Scientist: The target is a copper/zinc superoxide dismutase domain protein from Megamimivirinae: MSRYDFFNVVTAVCQLDKPHDYGYAIFTQLPDCTEIQFHLKNLPPGKHGCHIHKSGDRRNGCTSMGPHFNPFNGIHKDVNKQHNHLGDLGNIIVNNNGECNEIICVKYLPLTGPNQIIGRGLVVHEKEDDLGMTNHPDSKTTGNSGDRIACGIIAYLN

The starting minibinder is: VSAAGMKRLDRLIRAAEKNLGDGSWDTRILRKNRKVAETDDDEEEFMEFLRMAMRFLMRRIRLRQ

Here is the predicted structure of the unmutated complex.
């Protein structure tokens, strides 16, 4: 058994190619979080809700991907909040060039096992996610984030 | 471990700091492993760790581009 800590981790990629090429995101399963590196483009400037949806089904574009991934019966909240949807990633920030190159760490976002995100959908929404903090009827379910403007399927990266 | 091996590890740490950030998991784990290497006399195991770390780090940096 090596005296040195583990350096071989599971990685995944999501190419957000619906309806156009919006770039990609890289997921790295580290010991203390899953790191998400966004490489997004061609998006409207501002804050956008970003979520992992239950399904990678793209037969009806991003709509067929279903609700936020929620295996533990959580309520819509910000990323890393207790009792949120597992798929809740909060907001991403798109700069004035239409790009997002943020890195976030999600405390529990498995790439393997029964709650793995592989095969599910990563979705960027039209509007800012209100993080479950308003009186809007959709606040506790979708964060009132509006339409699904970019999406892709999360796949293992070799 | 040898002084030459430790210099190679220090180059990896500097590369991780520059390309992935001083607070990145990559940098932190390399620094932790440096402490292990300071009292380790198994040069072969250390060199295998260095090869694995370099491959991993190069891939991480490429994916960040």
């Amino acid at each position: 058994m090596s005296r040195y800590d583990f350096f071989n981790v599971v990685t995944a990629v999501c190419q957000l190619d619906k309806p156009h090429d919006y770039g990609y995101a890289i997921f790295t399963q580290l010991p203390d979080c899953t790191e998400i590196q966004f490489h997004l483009k061609n998006l409207p400037p501002g804050k956008h809700g970003c979520h992992i949806h239950k399904s990678g089904d793209r037969r009806n574009g991003c709509t067929s991907m279903g609700p936020h991934f929620n295996p533990f019966n959580g309520i819509h909240k910000d990323v890393n909040k207790q009792h949120n949807h597992l798929g809740d990633l909060g907001n991403i920030i798109v700069n004035n060039n239409g790009e997002c190159n943020e890195i976030i760490c999600v405390k529990y976002l498995p790439l393997t096992g029964p709650n793995q995100i592989i095969g599910r959908g990563l979705v960027v929404h039209e509007k800012e996610d209100d993080l479950g903090m308003t009186n809007h009827p959709d606040s506790k379910t979708t964060g009132n984030s509006g339409d699904r403007i970019a999406c892709g399927i999360i796949a293992y990266l070799n | 471990v040898s002084a030459a091996g430790m210099k190679r590890l220090d180059r990896l740490i500097r590369a991780a700091e520059k390309n992935l950030g001083d607070g990145s998991w990559d940098t932190r784990i390399l620094r932790k492993n440096r402490k292990v290497a300071e009292t380790d006399d198994d040069e072969e195991e250390f060199m295998e760790f260095l090869r694995m770390a370099m491959r991993f780090l190069m891939r991480r940096i490429r994916l960040r581009q």

Where does it sit?

Colleague: Its second and third helices cover the target's N-terminal loop, around Tyr4, Asp5 and Phe7. The third continues across strands bearing target Ile26, Glu35 and His39. All structures and binding effects here are computed, so they may be mistaken.

Scientist: Take R28F+L63A+R64Q. Binder Arg28 and Arg64 form salt bridges with target Asp32 and Glu35, respectively, and binder Leu63 rests against target Ile26 and Leu157. Stronger or weaker?

Colleague: Much weaker, by prediction, with no reliable pose. Losing charge pairing and hydrophobic bulk could both contribute.

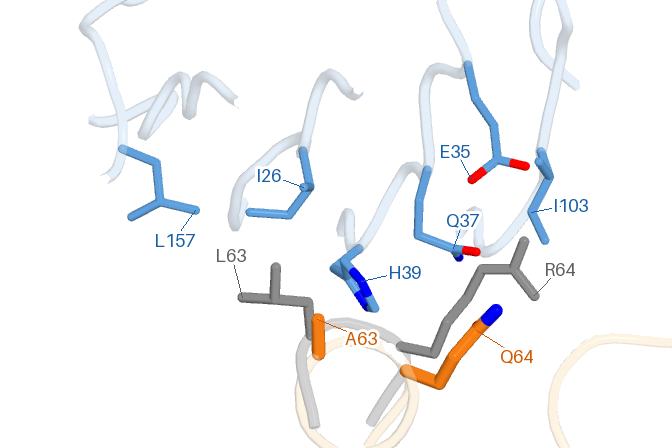
R64Q and L63A laid onto the earlier pose near target Ile26, Glu35 and Leu157, with old side chains gray, new ones orange and target residues blue. Each close-up shows one of several predicted models, with close polar atoms joined by dashes; the text follows the consensus of the predictions, so the two can differ.

Scientist: In L30M+F49M+Q65F, binder Leu30 touches target Phe7, binder Phe49 touches target Tyr4 and Phe7, and binder Gln65 grazes target Tyr24 and His39. Does it gain or lose affinity?

Colleague: It loses much of its predicted affinity, and its placement is uncertain. Flexible methionines may support the target's rings poorly.

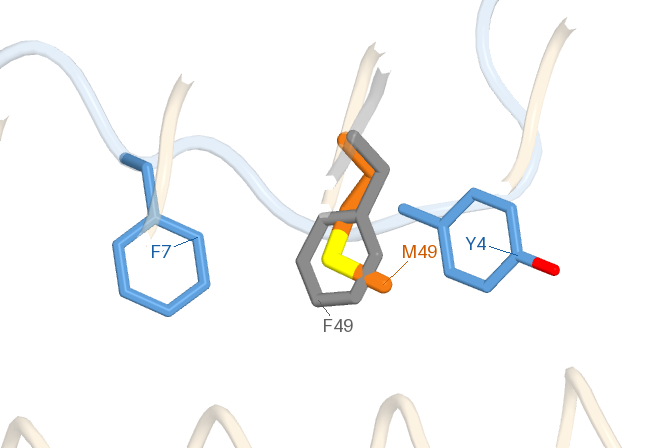
F49M laid onto the earlier pose beside target Tyr4 and Phe7.

Scientist: What about R64K alone? Besides its salt bridge, binder Arg64 hydrogen-bonds to target Gln37 and touches target Ile103. Upgrade or downgrade?

Colleague: A large predicted downgrade, without a dependable pose. Lysine keeps the charge, so arginine's reach and flat, hydrogen-bonding guanidinium group probably matter.

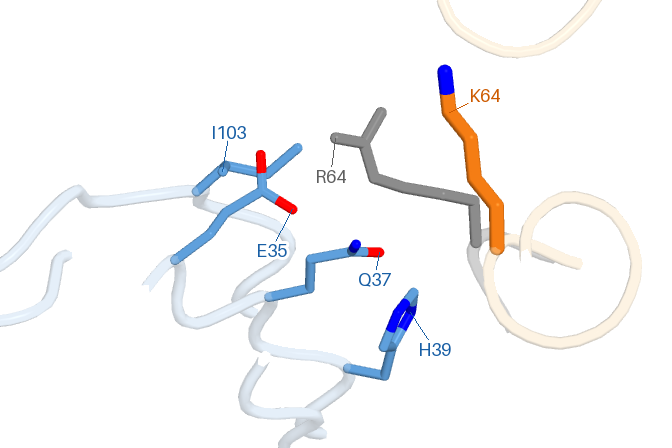
R64K near target Glu35, Gln37 and Ile103.

Scientist: In R28K+I29A+A37G+M52L, binder Arg28 pairs with target Asp32, while binder Ile29, Ala37 and, faintly, Met52 meet the target's Tyr4–Phe7 stretch. How does recognition change?

Colleague: It worsens sharply in the model, leaving the pose unresolved. Smaller side chains may leave gaps, and glycine can loosen a helix.

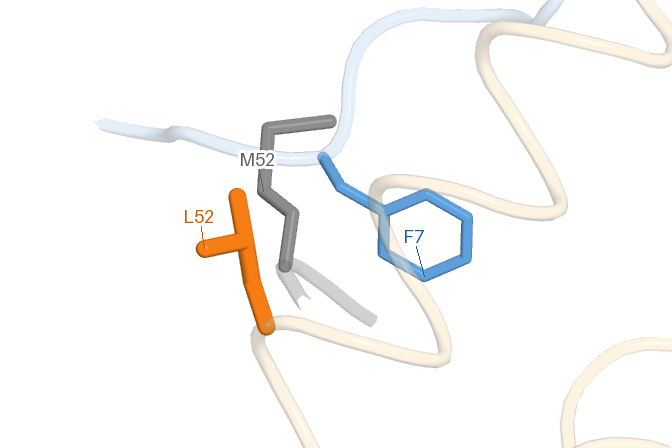
M52L laid onto the earlier pose beside target Phe7.

Scientist: L63E replaces the binder leucine against target Ile26 and Leu157. Is binding lower or higher?

Colleague: Predicted binding is lower, with no trustworthy pose. A carboxylate likely suits that greasy patch poorly.

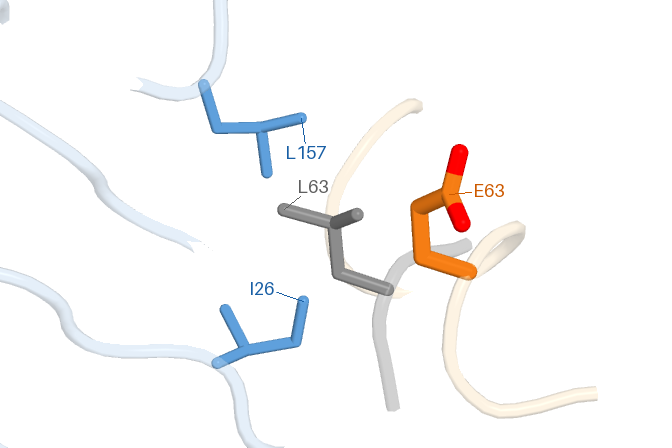
L63E laid onto the earlier pose near target Ile26 and Leu157.

Scientist: Say we make R28Q+E45Q+F46W+R64K. Both binder arginines form salt bridges, binder Glu45 hydrogen-bonds to target Ser2 and the Arg3 backbone, and binder Phe46 touches target Tyr4. Gain or loss?

Colleague: A heavy predicted loss, with no settled pose. R64K does that alone, so the other swaps can't be judged.

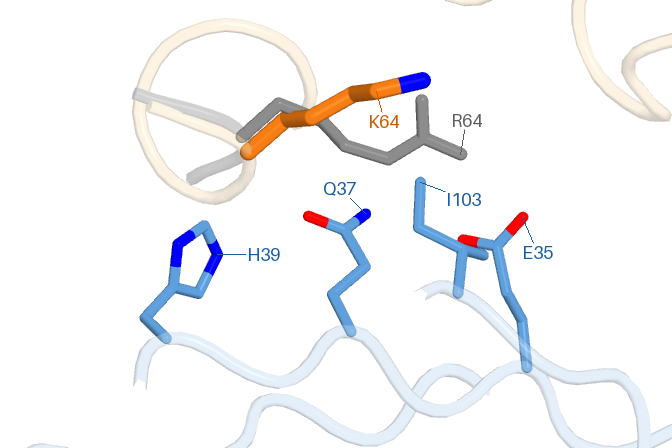
R64K beside target Glu35, Gln37 and His39.

Scientist: In W25Y+D40N+F56Y, binder Trp25 touches target Leu30 and Pro31, binder Asp40 bonds with target Arg3 and Tyr4, and binder Phe56 touches target Phe7 and Val9. Stronger or weaker?

Colleague: Stronger by prediction, so this becomes the current lead. Binder Tyr25 also reaches target Phe7 and Val9, binder Tyr56 keeps the old contacts, and binder Asn40 keeps the hydrogen bond but loses the salt bridge. Binder Met52 now meets target Phe6, while binder Arg64 loses its hydrogen bond to target Gln37. Broader hydrophobic coverage may help, though no swap is isolated.

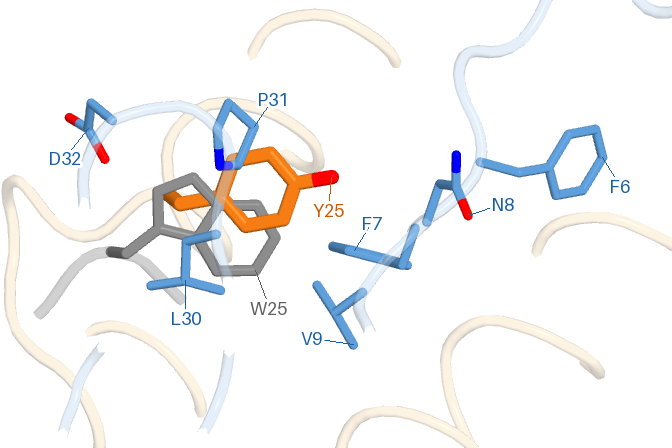
W25Y among target Phe7, Val9, Leu30 and Pro31.

Scientist: D26E lengthens a binder side chain that only brushes target Phe7. Does affinity rise or fall?

Colleague: Computed affinity rises, and the swap joins the current lead. Binder Glu26 lies against that ring, as does binder Ala53, and binder Glu48 meets target Phe6. The extra methylene probably adds reach, and glutamate suits helices better than aspartate.

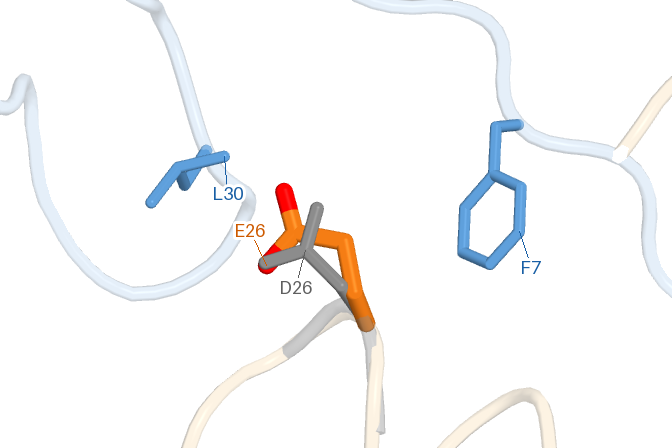
D26E near target Phe7 and Leu30.

Scientist: In V36L+D42Q+E45D+R64V, binder Val36 touches target Arg3 and Tyr4, binder Asp42 has no lasting partner, binder Glu45 holds target Ser2, and binder Arg64 pairs with target Glu35. Upgrade or downgrade?

Colleague: A steep predicted downgrade, with no convincing pose. Valine cannot form the salt bridge, and aspartate may fall short of target Ser2.

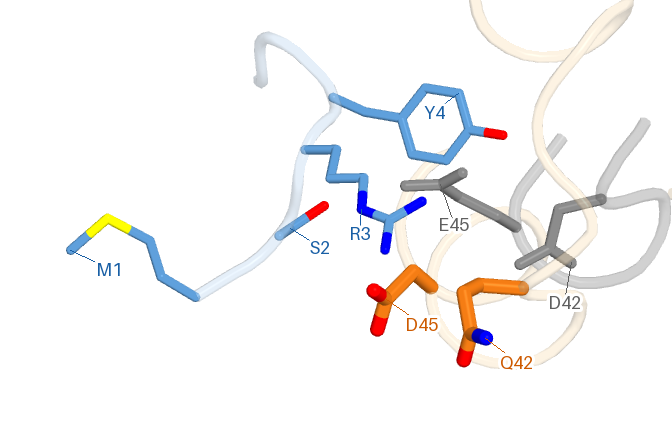
E45D and D42Q near target Met1, Ser2, Arg3 and Tyr4.

Scientist: In M6L+K7A+I29N+E48L, binder Met6 and Lys7 make no steady contact, binder Ile29 touches target Asp5 and Phe7, and binder Glu48 touches target Phe6. What happens to recognition?

Colleague: Modelled recognition improves, and all these swaps enter the current lead. Binder Asn29 hydrogen-bonds to target Asp5's side chain and backbone while still touching target Phe7. Binder Leu48 gives target Phe6 a nonpolar neighbour. Either could help; the first-helix swaps remain off the interface.

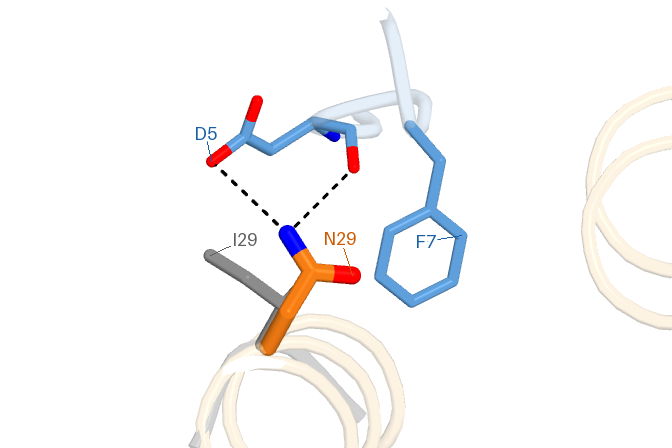
I29N beside target Asp5 and Phe7.

Scientist: In N40F+E45Y+L48I+L63M, binder Asn40 now only skims target Arg3 and Tyr4, binder Glu45 holds target Ser2, and the binder leucines cover target Phe6, Ile26 and Leu157. Lower or higher binding?

Colleague: Far lower by prediction, with the pose undetermined. Bulky rings may crowd the target's N-terminus, but the cause is unclear.

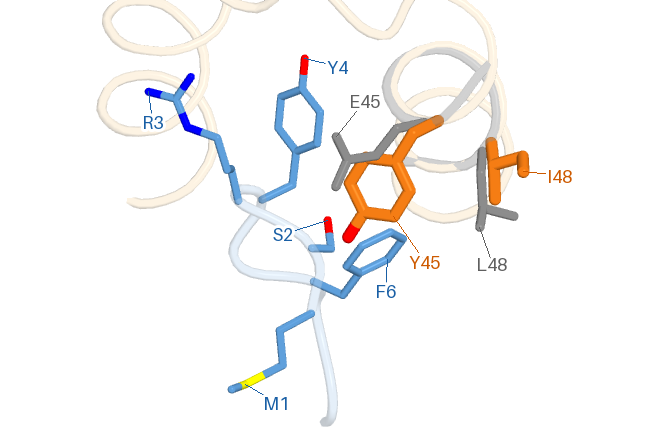
E45Y and L48I laid onto the earlier pose near target Ser2, Tyr4 and Phe6.

Scientist: Suppose we make E26P+L48F+R60K. Binder Glu26 and Leu48 touch target Phe7 and Phe6, respectively, and binder Arg60 touches target Thr28 and pairs with target Glu35. Gain or loss?

Colleague: A large predicted loss, without a credible pose. Proline may disturb the helix, and lysine may pair less well.

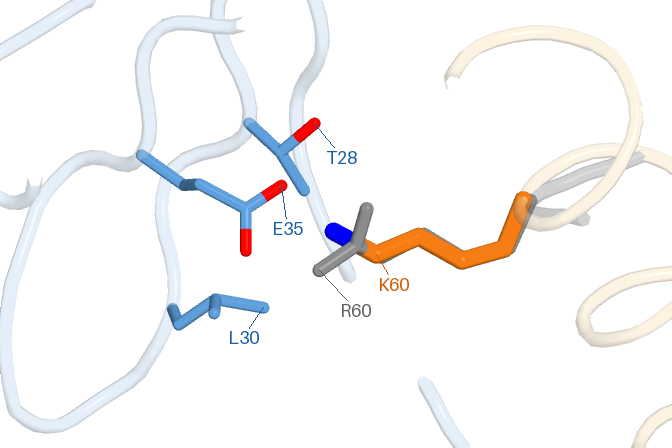
R60K laid onto the earlier pose near target Thr28, Leu30 and Glu35.

Scientist: In Y25W+N29T+L48E, binder Tyr25 touches target Phe7, Leu30 and Pro31, binder Asn29 bonds to target Asp5, and binder Leu48 covers target Phe6. Stronger or weaker?

Colleague: Weaker in the model. Binder Trp25 keeps those contacts and adds target Val9, but binder Thr29 loses the hydrogen bonds and binder Glu48 leaves target Phe6. Those losses seem the likelier explanation.

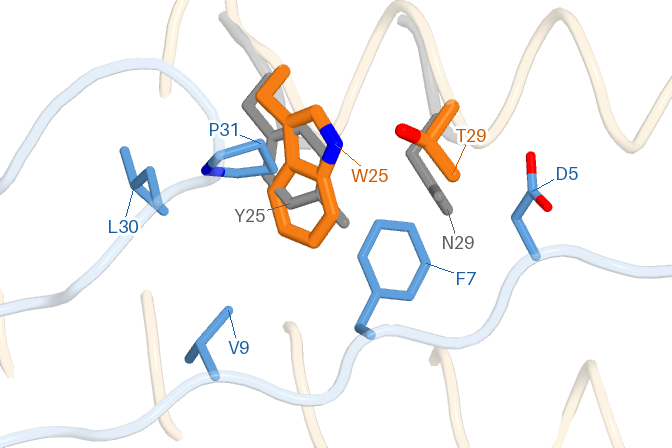
Y25W and N29T near target Asp5, Phe7, Leu30 and Pro31.

Scientist: In A15I+N29T+F49Y+Y56K, binder Ala15 has no steady contact, binder Asn29 bonds to target Asp5, binder Phe49 now touches target Tyr4 and Phe6, and binder Tyr56 covers target Phe7 and Val9. Is affinity gained or lost?

Colleague: Much predicted affinity is lost. Binder Tyr49 keeps its neighbours, but binder Lys56 trades target Val9 for Phe6. Target Asp5 loses its hydrogen bonds from binder position 29 and its salt bridge with binder Lys32, suggesting a looser grip on the loop.

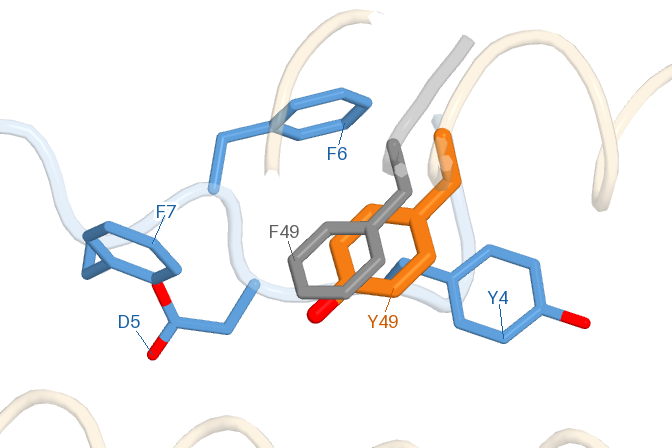
F49Y among target Tyr4, Asp5, Phe6 and Phe7.

Scientist: F49L alone changes the binder ring against target Tyr4 and Phe6. Upgrade or downgrade?

Colleague: A major predicted downgrade. Leucine touches both, but the pose shifts. Despite some new contacts, binder Arg28 loses target Asp32, and binder Asn29 loses its bond to target Asp5's side chain. The phenyl ring may set the binder's alignment.

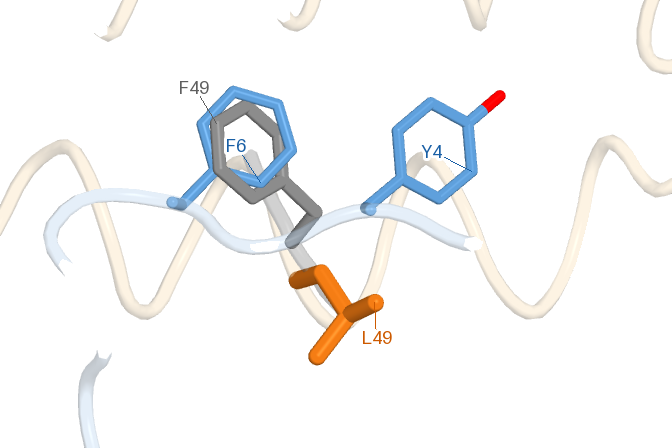
F49L near target Tyr4 and Phe6, with the old binder laid onto the new pose.

Scientist: R64V alone replaces the binder arginine that pairs with target Glu35 and touches target Ile103. How does recognition respond?

Colleague: It worsens greatly in the prediction. Binder Val64 loses both contacts and makes only a backbone hydrogen bond to target Gln37. As with lysine, arginine's length and bonding geometry seem hard to replace.

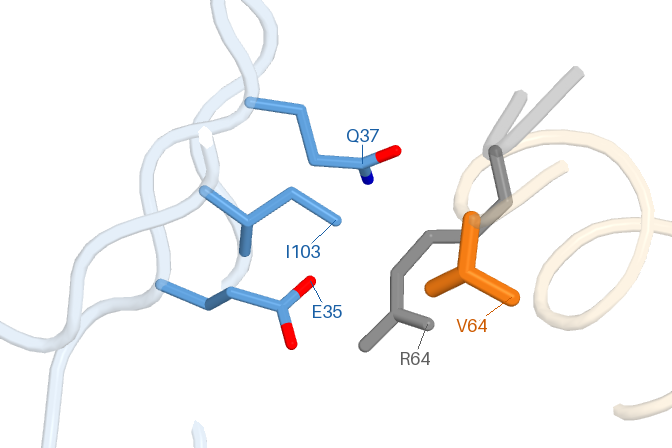
R64V near target Glu35, Gln37 and Ile103.

Scientist: Y56K alone replaces the binder ring over target Phe7 and Val9. Is binding lower or higher?

Colleague: Predicted binding is much lower. Lysine keeps only target Phe7, while binder Leu48 loses target Phe6 and binder Asn29 loses its side-chain partner at target Asp5. A broad ring probably helps seat the whole loop.

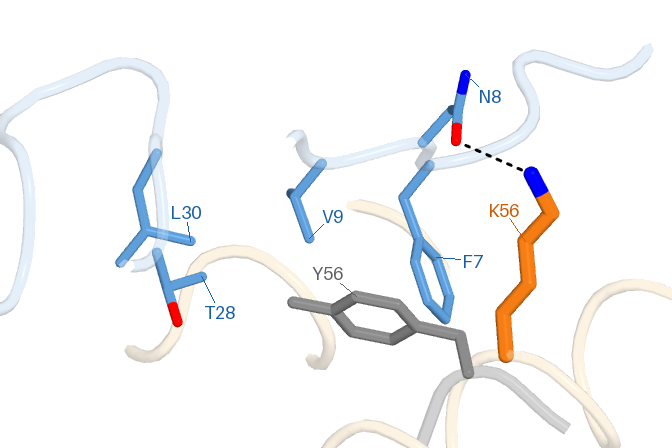
Y56K among target Phe7, Val9, Thr28 and Leu30.

Scientist: Say we introduce R60Y, where binder Arg60 touches target Thr28 and pairs with target Glu35. Gain or loss?

Colleague: A severe predicted loss, with no secure pose. Tyrosine cannot supply the salt bridge, which likely helps anchor this helix.

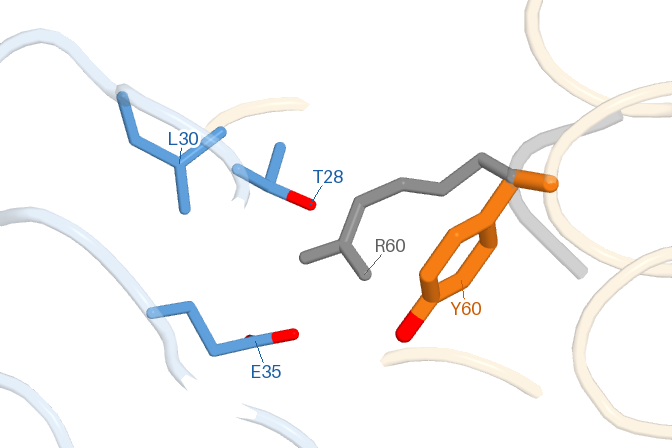
R60Y laid onto the earlier pose near target Thr28, Leu30 and Glu35.

Scientist: In N29H+F46A+L63F, binder Asn29 bonds to target Asp5, binder Phe46 touches target Tyr4, and binder Leu63 meets target Ile26 and Leu157. Stronger or weaker?

Colleague: Much weaker, as modelled. Binder Phe63 and Ala46 keep their neighbours, though alanine offers far less surface. Binder His29 bonds only to target Asp5's backbone, and binder Lys32 loses its salt bridge there. Either weakening could contribute.

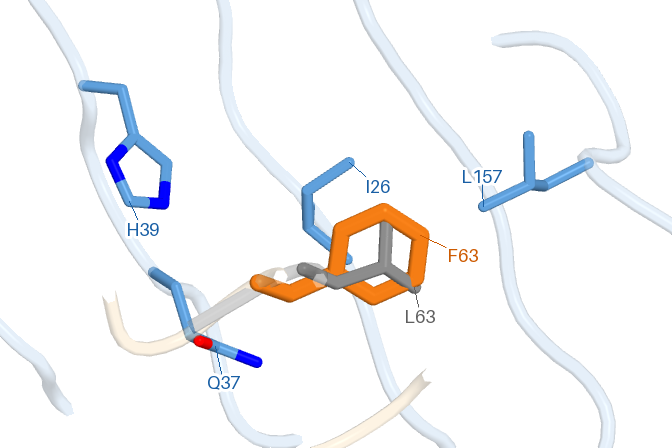
L63F among target Ile26, Gln37, His39 and Leu157.

Scientist: Which design comes out best overall?

Colleague: The one carrying M6L+K7A+W25Y+D26E+I29N+D40N+E48L+F56Y. It has a confidently modelled interface and is predicted to bind far better than the start: VSAAGLARLDRLIRAAEKNLGDGSYETRNLRKNRKVAETNDDEEEFMLFLRMAMRYLMRRIRLRQ

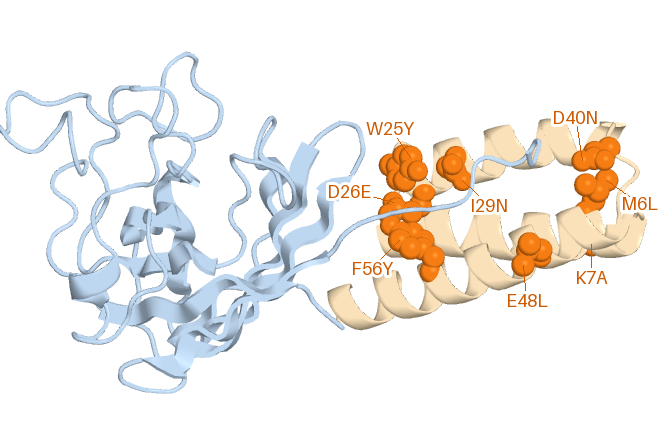
The final complex, with the target pale blue, the binder pale orange and side chains that differ from the start as orange spheres.

Scientist: So what does this target want from a binder?

Colleague: The predictions favor a close fit around its N-terminal loop: binder Phe49 against target Tyr4 and Phe6, an aromatic at binder position 56 over target Phe7 and Val9, and binder Glu26 beside target Phe7. On the strands, they favor binder Arg60 and Arg64 at target Glu35, and binder Leu63 on target Ile26 and Leu157.

Binder Tyr25, Asn29 and Leu48 look useful, the asparagine for hydrogen-bonding to target Asp5, though each arrives alongside other swaps. The best design also keeps binder Arg28 and Lys32 paired with target Asp32 and Asp5, and binder Glu45 bonded to target Ser2, none tested alone.

The predictions argue against shrinking the ring at binder position 49, putting charge at 56 or 63, and replacing the binder arginines at target Glu35, even with lysine at 64.